# Mutating a nanobody against psyllid FAM136A-like protein

The surface this nanobody covers is formed by helices of protein FAM136A-like isoform X1, from Psyllidae. It mixes hydrophobic side chains with glutamines, asparagines and charged residues, offering both packing surfaces and hydrogen-bond partners.

Target sequence: MGEAANQKINNAVMKIMVDIDKQFLRKMQADMHRCSVKCCENKDATMEGVQECLEVCSAPFMRAQKYLQMEFEQYQTRLQRCVLDCNDEIKDKMGVNPKQSDMDAYTRQFESCAEKCVDKHIALLPTLFQKIKKYLSDNSSY

Starting nanobody: QVQLVESGGGLVQVGGSLRLSCVVSGSSFSGGTIGWYRQAPGKRREMVADIFLLGFANYAGSVKGRFTISRDNAKKTSYLQMNNVKPEDTGVYYCRLDYLGDYWGQGTQVTVSS

In silico complex, binder last:
């Protein structure tokens, strides 16, 4: 039961990452490469000038990747706090020396609580996706 | 019940690489946070890395960029890839699972030699 919920949220996040790639990241990467070709074709530039040009070309794509990493790390941190709260709540019910006959029930209670965390965070994904789309639209230029 | 078994420790030269494994048996693996901790002689046990169900990892500053933690939920196994090791990485490495209790492995010794 816990494995199914984990797979569900992983699949939902992957779908969003694929959509971000198709709508933004591939285009930004292609733009970076076209920009870089022009840097190298400038026969009047110094070696240092070409390197500086290449760095400018890569900045929008690198900013986008860094932003995405930050947003998904924050999303995971929120989910982890939710699951850790479930863990703590059930551990409080178990006490110091829980009966082995009760362990299956405690496990089910924890997994039910964790499933609610997963469902809640899946429900946040459309909002997260809109936030990411706005940022990338506003910041896709060098 | 829940048991954690580390493996892959040993002697490694400075700048070398080593891969540690932690196999979890017993109850469910995928709902917990799995991590690696280390303890050098005379020092407190410190966190090295941990990883949660979406696969995003946290690292101690001293190992960031050199170590990589991963998990394989199907095999109930966590890996710690240690690259470009330094003498200060010497210690006993412990696997930890936080899942309705704190579970620790017995530890595996890593010794970095010049």

Every structure and binding effect described here is computed rather than measured. Numbering runs sequentially along each chain, without an antibody scheme. Mutated residues always belong to the binder, and the residues they contact belong to the target.

At the start, the binder's CDR1 loop touches target N6 and Q80, CDR2 lies around Q76 and L79, and CDR3 reaches N87 and F110. Each step mutates the working design, meaning the best one so far.

## Step 1: S28N and G55R

S28 in CDR1 grazes E3 and E111, while G55 in CDR2 hydrogen-bonds to Q76 through its backbone. Predicted binding is essentially unchanged, and neither mutation is kept. N28 bonds to E111, and R55 bonds to N10 and lies against M14. Losses elsewhere, including binder T33's bond to Q80, may cancel these gains.

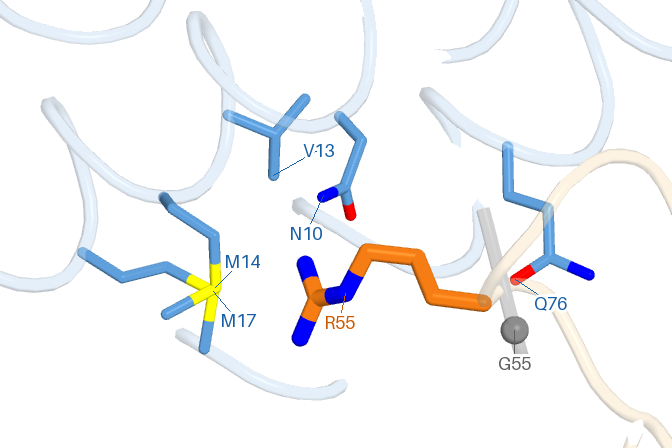
G55R beside target N10, M14 and Q76, with the old side chain gray, the new one orange and target residues blue. Dashes in these pictures mark polar contacts in a single prediction; the text goes by what most predictions agree on, which may be fewer bonds.

## Step 2: D98M and L100Q

In CDR3, D98 forms a hydrogen bond with N87 and a salt bridge with K91. L100 rests against I90 and F110, its backbone bonded to N87. The variant ranks worse and is dropped. It cannot be placed reliably, so its contacts are unknown. Removing the charge pair or putting an amide on a hydrophobic patch could be responsible.

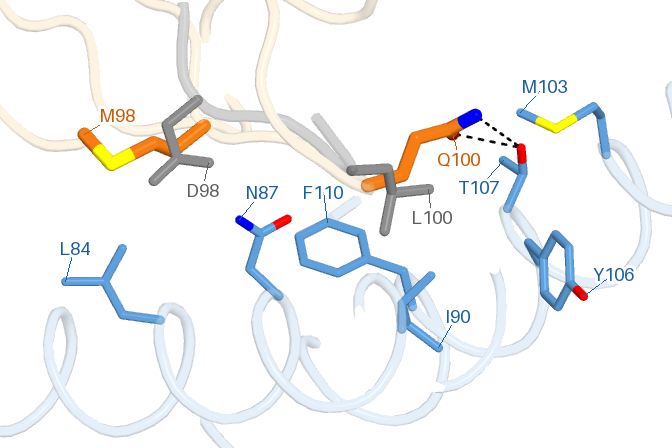
L100Q and D98M with target N87, I90 and F110.

## Step 3: F52I

The ring of F52 in CDR2 covers Q76, L79, Q80 and V83. With isoleucine, predicted binding is reduced, so phenylalanine stays. No dependable arrangement emerges. Isoleucine is also hydrophobic, which suggests a problem of shape, perhaps its branching next to the backbone.

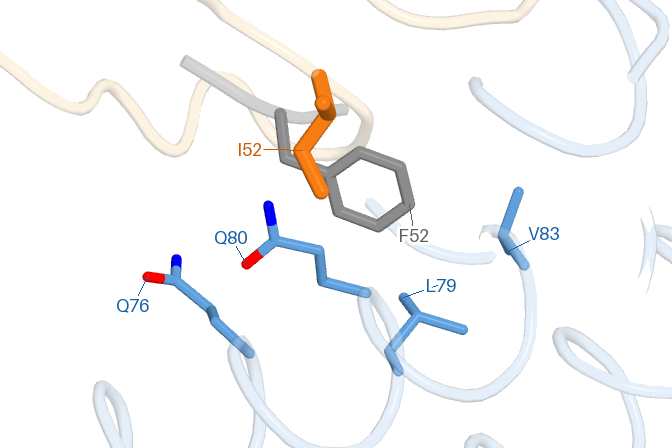
F52I among target Q76, L79, Q80 and V83.

## Step 4: L53Y and F56Y

In CDR2, L53 touches N6 and L79, and F56 touches F72, E73 and Q76. The pair ranks about the same and is not adopted. The binder shifts, with Y53 reaching G2, V83, F110 and A114 while Y56 retains only Q76. One set of contacts seems to be traded for another.

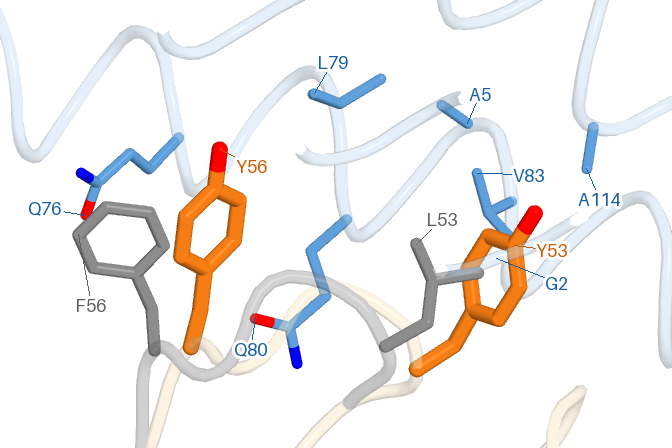
L53Y and F56Y near target G2, Q76, V83 and A114, with the old binder laid onto the new pose.

## Step 5: L100G and G101A

L100 contacts I90, F110 and N87, and its neighbor G101 only brushes N87 and K91. The modelled interface holds roughly level, so the starting design remains. G100 preserves the backbone bond to N87, which needs no side chain, and A101 meets M94, possibly offsetting the lost leucine packing.

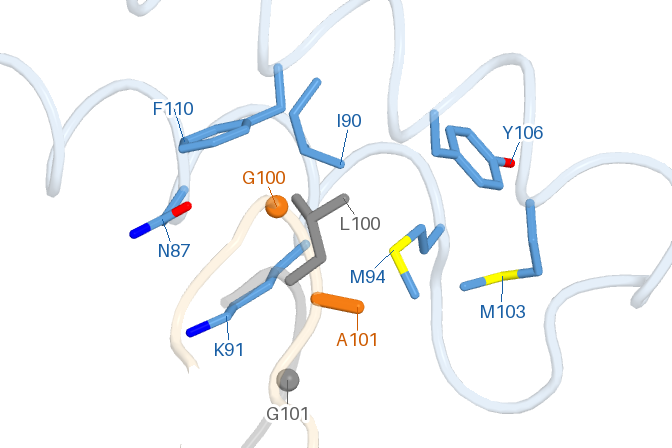
L100G and G101A near target N87, I90, M94 and F110.

## Step 6: G31A, F52D and G101T

G31 in CDR1 skims V83 and F110, G101 skims N87 and K91, and F52 covers the patch around L79 and V83. Predicted binding is greatly reduced, and all three are discarded. The complex is too uncertain to interpret. Burying aspartate against hydrophobic residues is a plausible cost, though the glycine replacements may contribute.

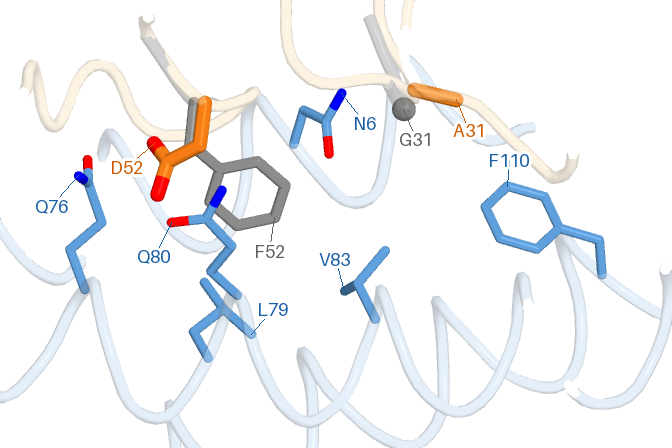
F52D and G31A near target L79, V83 and F110.

## Step 7: F56Y and L100E

F56 lies against F72, E73 and Q76, and L100 against I90 and F110. By the model, this variant is much less likely to bind, and it is rejected. It has no reliable placement. Since F56Y is tolerated in step 4, suspicion falls on glutamate's charge beside a hydrophobic patch.

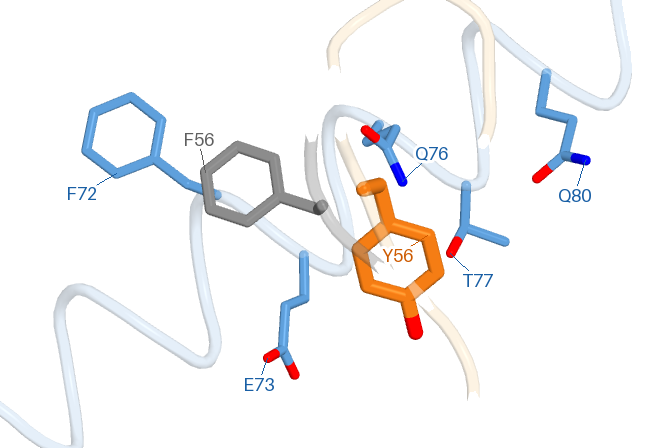
F56Y with target F72, E73 and Q76.

## Step 8: S30Y, F56K and Y99I

S30 in CDR1 touches N6, and F56 touches F72, E73 and Q76. Y99 in CDR3 leans on F110 and bonds to E111. Predicted binding is improved, and all three enter the working design.

K56 keeps the backbone bond to Q76 and adds a hydrogen bond to T77, I99 stays on F110, and Y30 hardly reaches N6. Binder L100 also gains contacts with K91 and Y106. Lysine may suit its polar neighbors, but the credit cannot be divided.

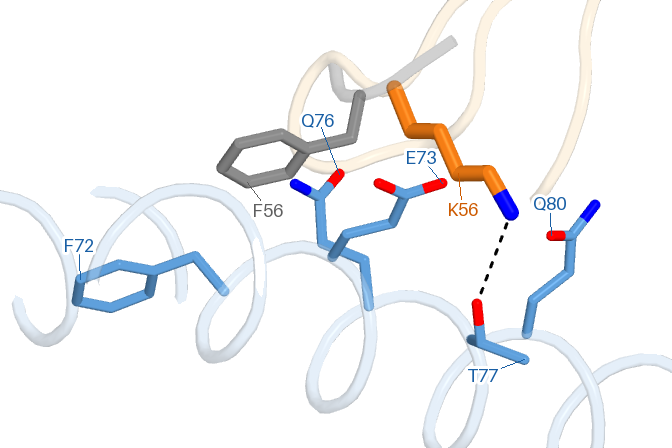
F56K with target E73, Q76 and T77.

## Step 9: G55S

G55 offers its backbone to Q76 in a hydrogen bond. Serine ranks far worse, so glycine stays. There is no trustworthy complex to inspect. Crowding or altered loop geometry is possible, but arginine is tolerated here in step 1, in a different background, so size alone does not explain the result.

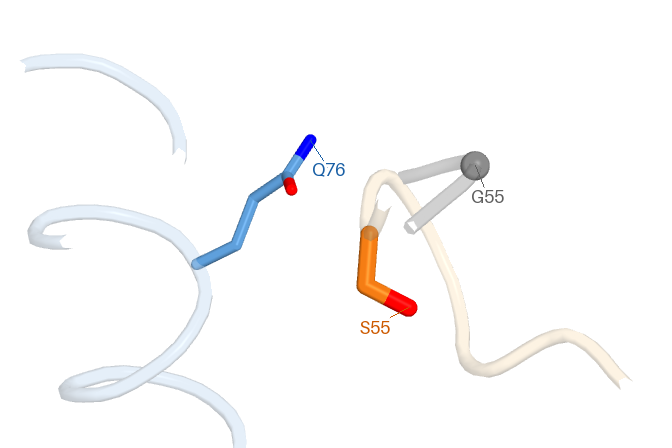
G55S beside target Q76.

## Step 10: S27G, T33A and I99L

In CDR1, S27 hydrogen-bonds to E111 and T33 to Q80, while I99 sits on F110. The modelled interface deteriorates, and the set is dropped. L99 still meets F110, but G27 and A33 make no lasting contact. Removing their hydroxyl groups is a likely cost.

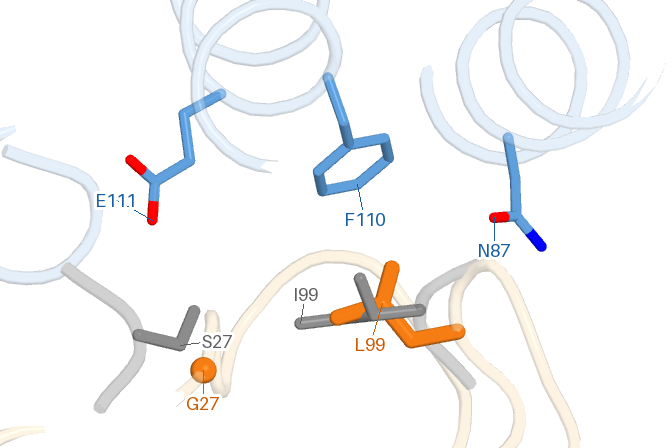
I99L and S27G near target N87, F110 and E111.

## Step 11: S28A and L54D

S28 now hydrogen-bonds to E3 and E111. L54 in CDR2 nestles among I9, N10, Y75, Q76 and L79. Predicted binding is sharply reduced, and neither mutation survives. The binder's position becomes uncertain. Aspartate probably fits poorly in this largely hydrophobic hollow, and alanine also removes a hydroxyl partner for E111.

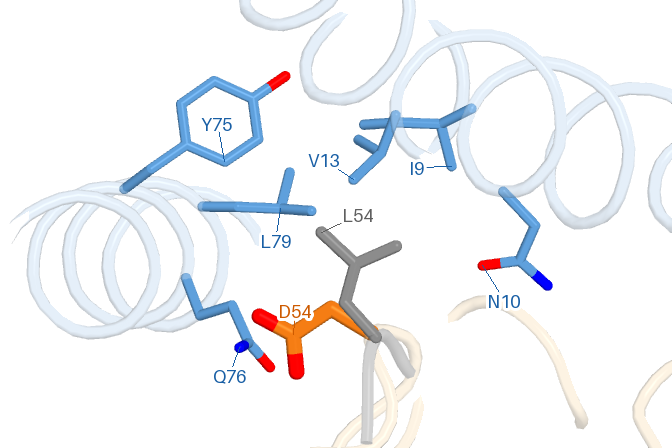
L54D among target I9, Y75, Q76 and L79.

## Step 12: S28L and I99K

S28 bonds to E3 and E111, and I99 contacts F110. This pair ranks worse and is set aside. K99 stays on F110 and forms a salt bridge with E111, while L28 merely rests against E111. The new charge pair apparently fails to repay the hydrogen bonds lost at position 28.

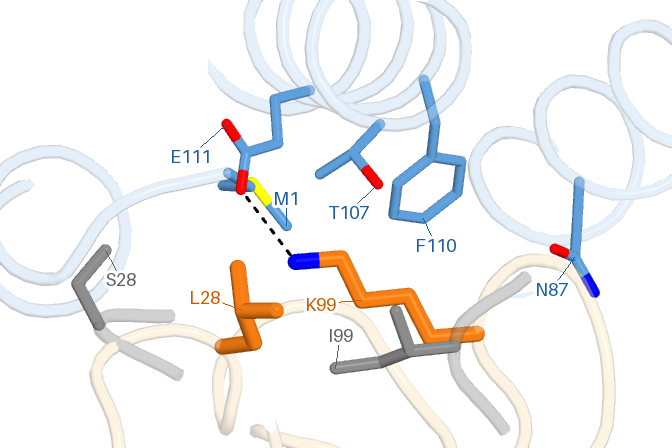
S28L and I99K near target F110 and E111, with the old binder laid onto the new pose.

## Step 13: D98V

In the working design, D98 bonds to N87 through its backbone. Valine makes the binder far less likely to bind, by the model, so aspartate remains. No clear binding geometry results. Valine could make the same backbone bond, so that contact does not explain the loss; charge or loop shape may matter.

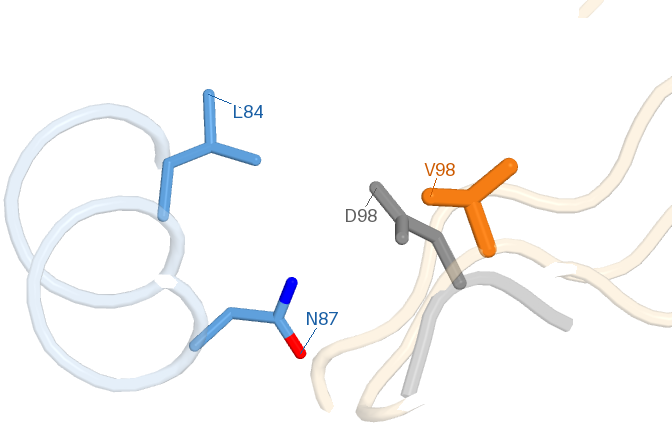
D98V beside target L84 and N87.

## Step 14: G31F and T33I

G31 only grazes N6, and T33 hydrogen-bonds to Q80. The modelled interface improves, and both mutations are carried forward. F31 spreads across G2, F110, E111, A114 and E115, while I33 meets L84. The ring seems to fill space that glycine leaves empty, although either mutation could supply the gain.

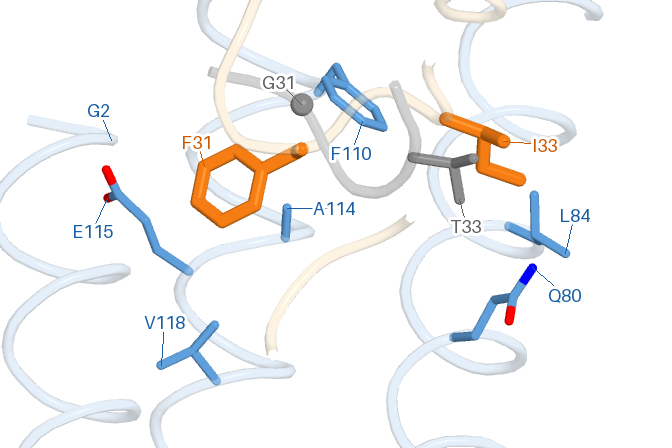
G31F and T33I with target G2, L84, F110 and A114.

## Step 15: F31N, L54W and L100M

F31 covers the patch around F110 and A114, L54 occupies the hollow by I9, Y75 and L79, and L100 touches N87, I90, M94, Y106 and F110. The trio ranks far worse and is discarded. Its contacts cannot be trusted. Asparagine may give up packing and tryptophan may overfill the hollow, but neither effect is separable from methionine's.

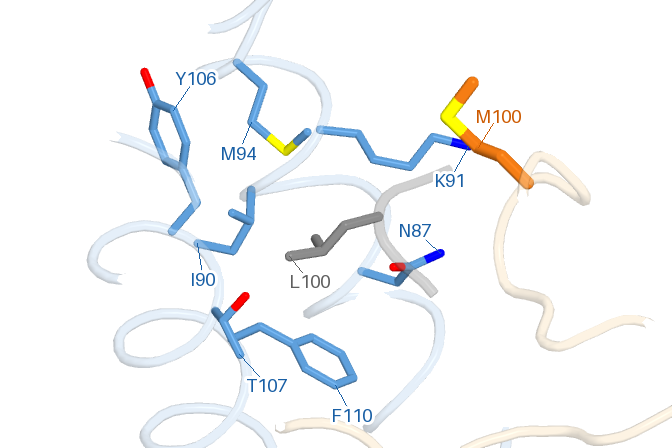
L100M among target I90, M94, Y106 and F110.

## Step 16: K56F, N58Y and D98V

K56 lies along Q76 and T77 and bonds to Q80. N58 in CDR2 has no stable partner, and D98 now just brushes N87. Predicted binding is reduced, so the working design stands.

F56 contacts F72 and Q76, Y58 bonds to T77 and the E73 backbone, and V98 scarcely reaches L84. Given step 13, valine is the likeliest burden.

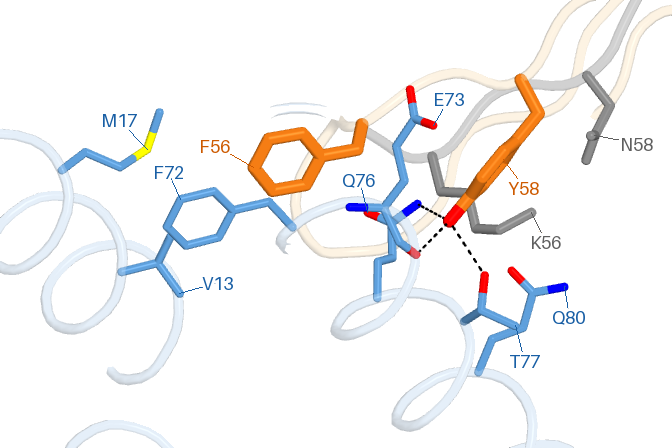
K56F and N58Y near target F72, E73, Q76 and T77.

## Step 17: F52L

F52 presses against L79, Q80 and V83. With leucine, predicted binding is greatly improved, and the mutation joins the working design.

L52 itself touches only Q80, but the backbones of binder F31 and L53 now hydrogen-bond to that glutamine, and binder I33 packs against it. The smaller side chain probably lets both loops close around Q80. Leucine branches farther from the backbone than the isoleucine of step 3, which may explain the contrast, though the surrounding sequence also differs.

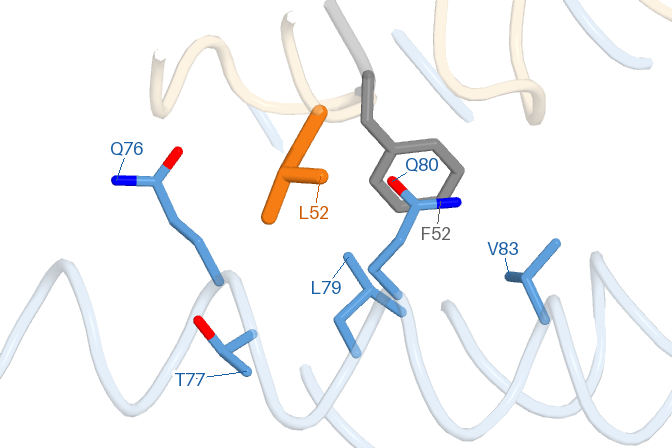
F52L with target L79, Q80 and V83.

## Step 18: Y30S and L53I

Y30 lies over G2, E3 and N6. L53 contacts L79, Q80 and V83, with its backbone bonded to Q80. Predicted binding is about unchanged, and neither mutation is kept. S30 makes only faint contact, while I53 retains L79 and Q80 and adds a backbone bond to N6. Small gains and losses appear to balance.

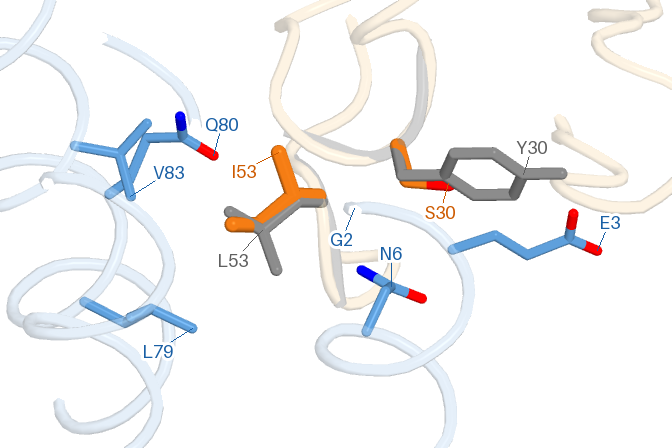
L53I and Y30S near target G2, N6, L79 and Q80.

## The final design

The best design is the one from step 17, carrying S30Y, G31F, T33I, F52L, F56K and Y99I. It ranks far better than the start, and its interface is predicted with confidence.

Final sequence: QVQLVESGGGLVQVGGSLRLSCVVSGSSFYFGIIGWYRQAPGKRREMVADILLLGKANYAGSVKGRFTISRDNAKKTSYLQMNNVKPEDTGVYYCRLDILGDYWGQGTQVTVSS

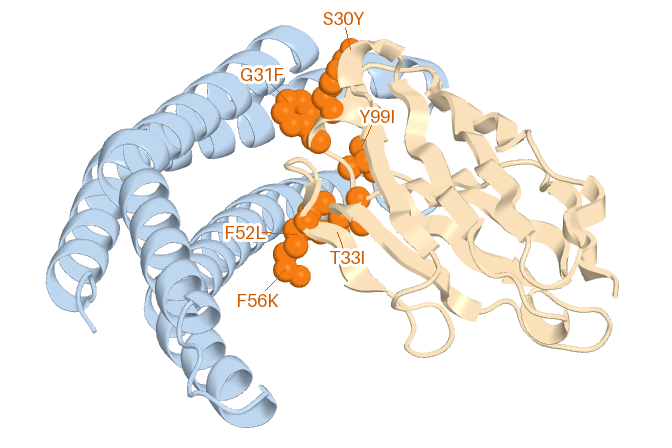
The whole final complex, with the target pale blue, the binder pale orange and side chains that differ from the start as orange spheres.

## What this target wants from a binder

The predictions favor hydrophobic packing arranged around hydrogen bonds from the binder's backbone to target Q76, Q80 and N87. The clearest preference is for leucine at binder position 52, beside Q80. Binder F31 and I33 are favored together, placing a ring against target G2, F110 and A114 and an aliphatic group against L84.

Binder L53 and L54 cover the area around target L79, with L54 reaching I9 and Y75. Binder I99 and L100 cover F110, with L100 extending to I90, M94 and Y106, although glycine at 100 is tolerated alongside A101. Elsewhere on the binder, the predictions favor keeping small polar serines at 27 and 28 near target E111, glycine at 55, and aspartate at 98 near K91. Position 56 accepts lysine or an aromatic ring, and position 30 appears permissive.

Isoleucine at 52, serine at 55 and valine at 98 each reduce predicted binding on their own. Acidic side chains at 52, 54 and 100 also look best avoided, though each appears only in combination with other mutations.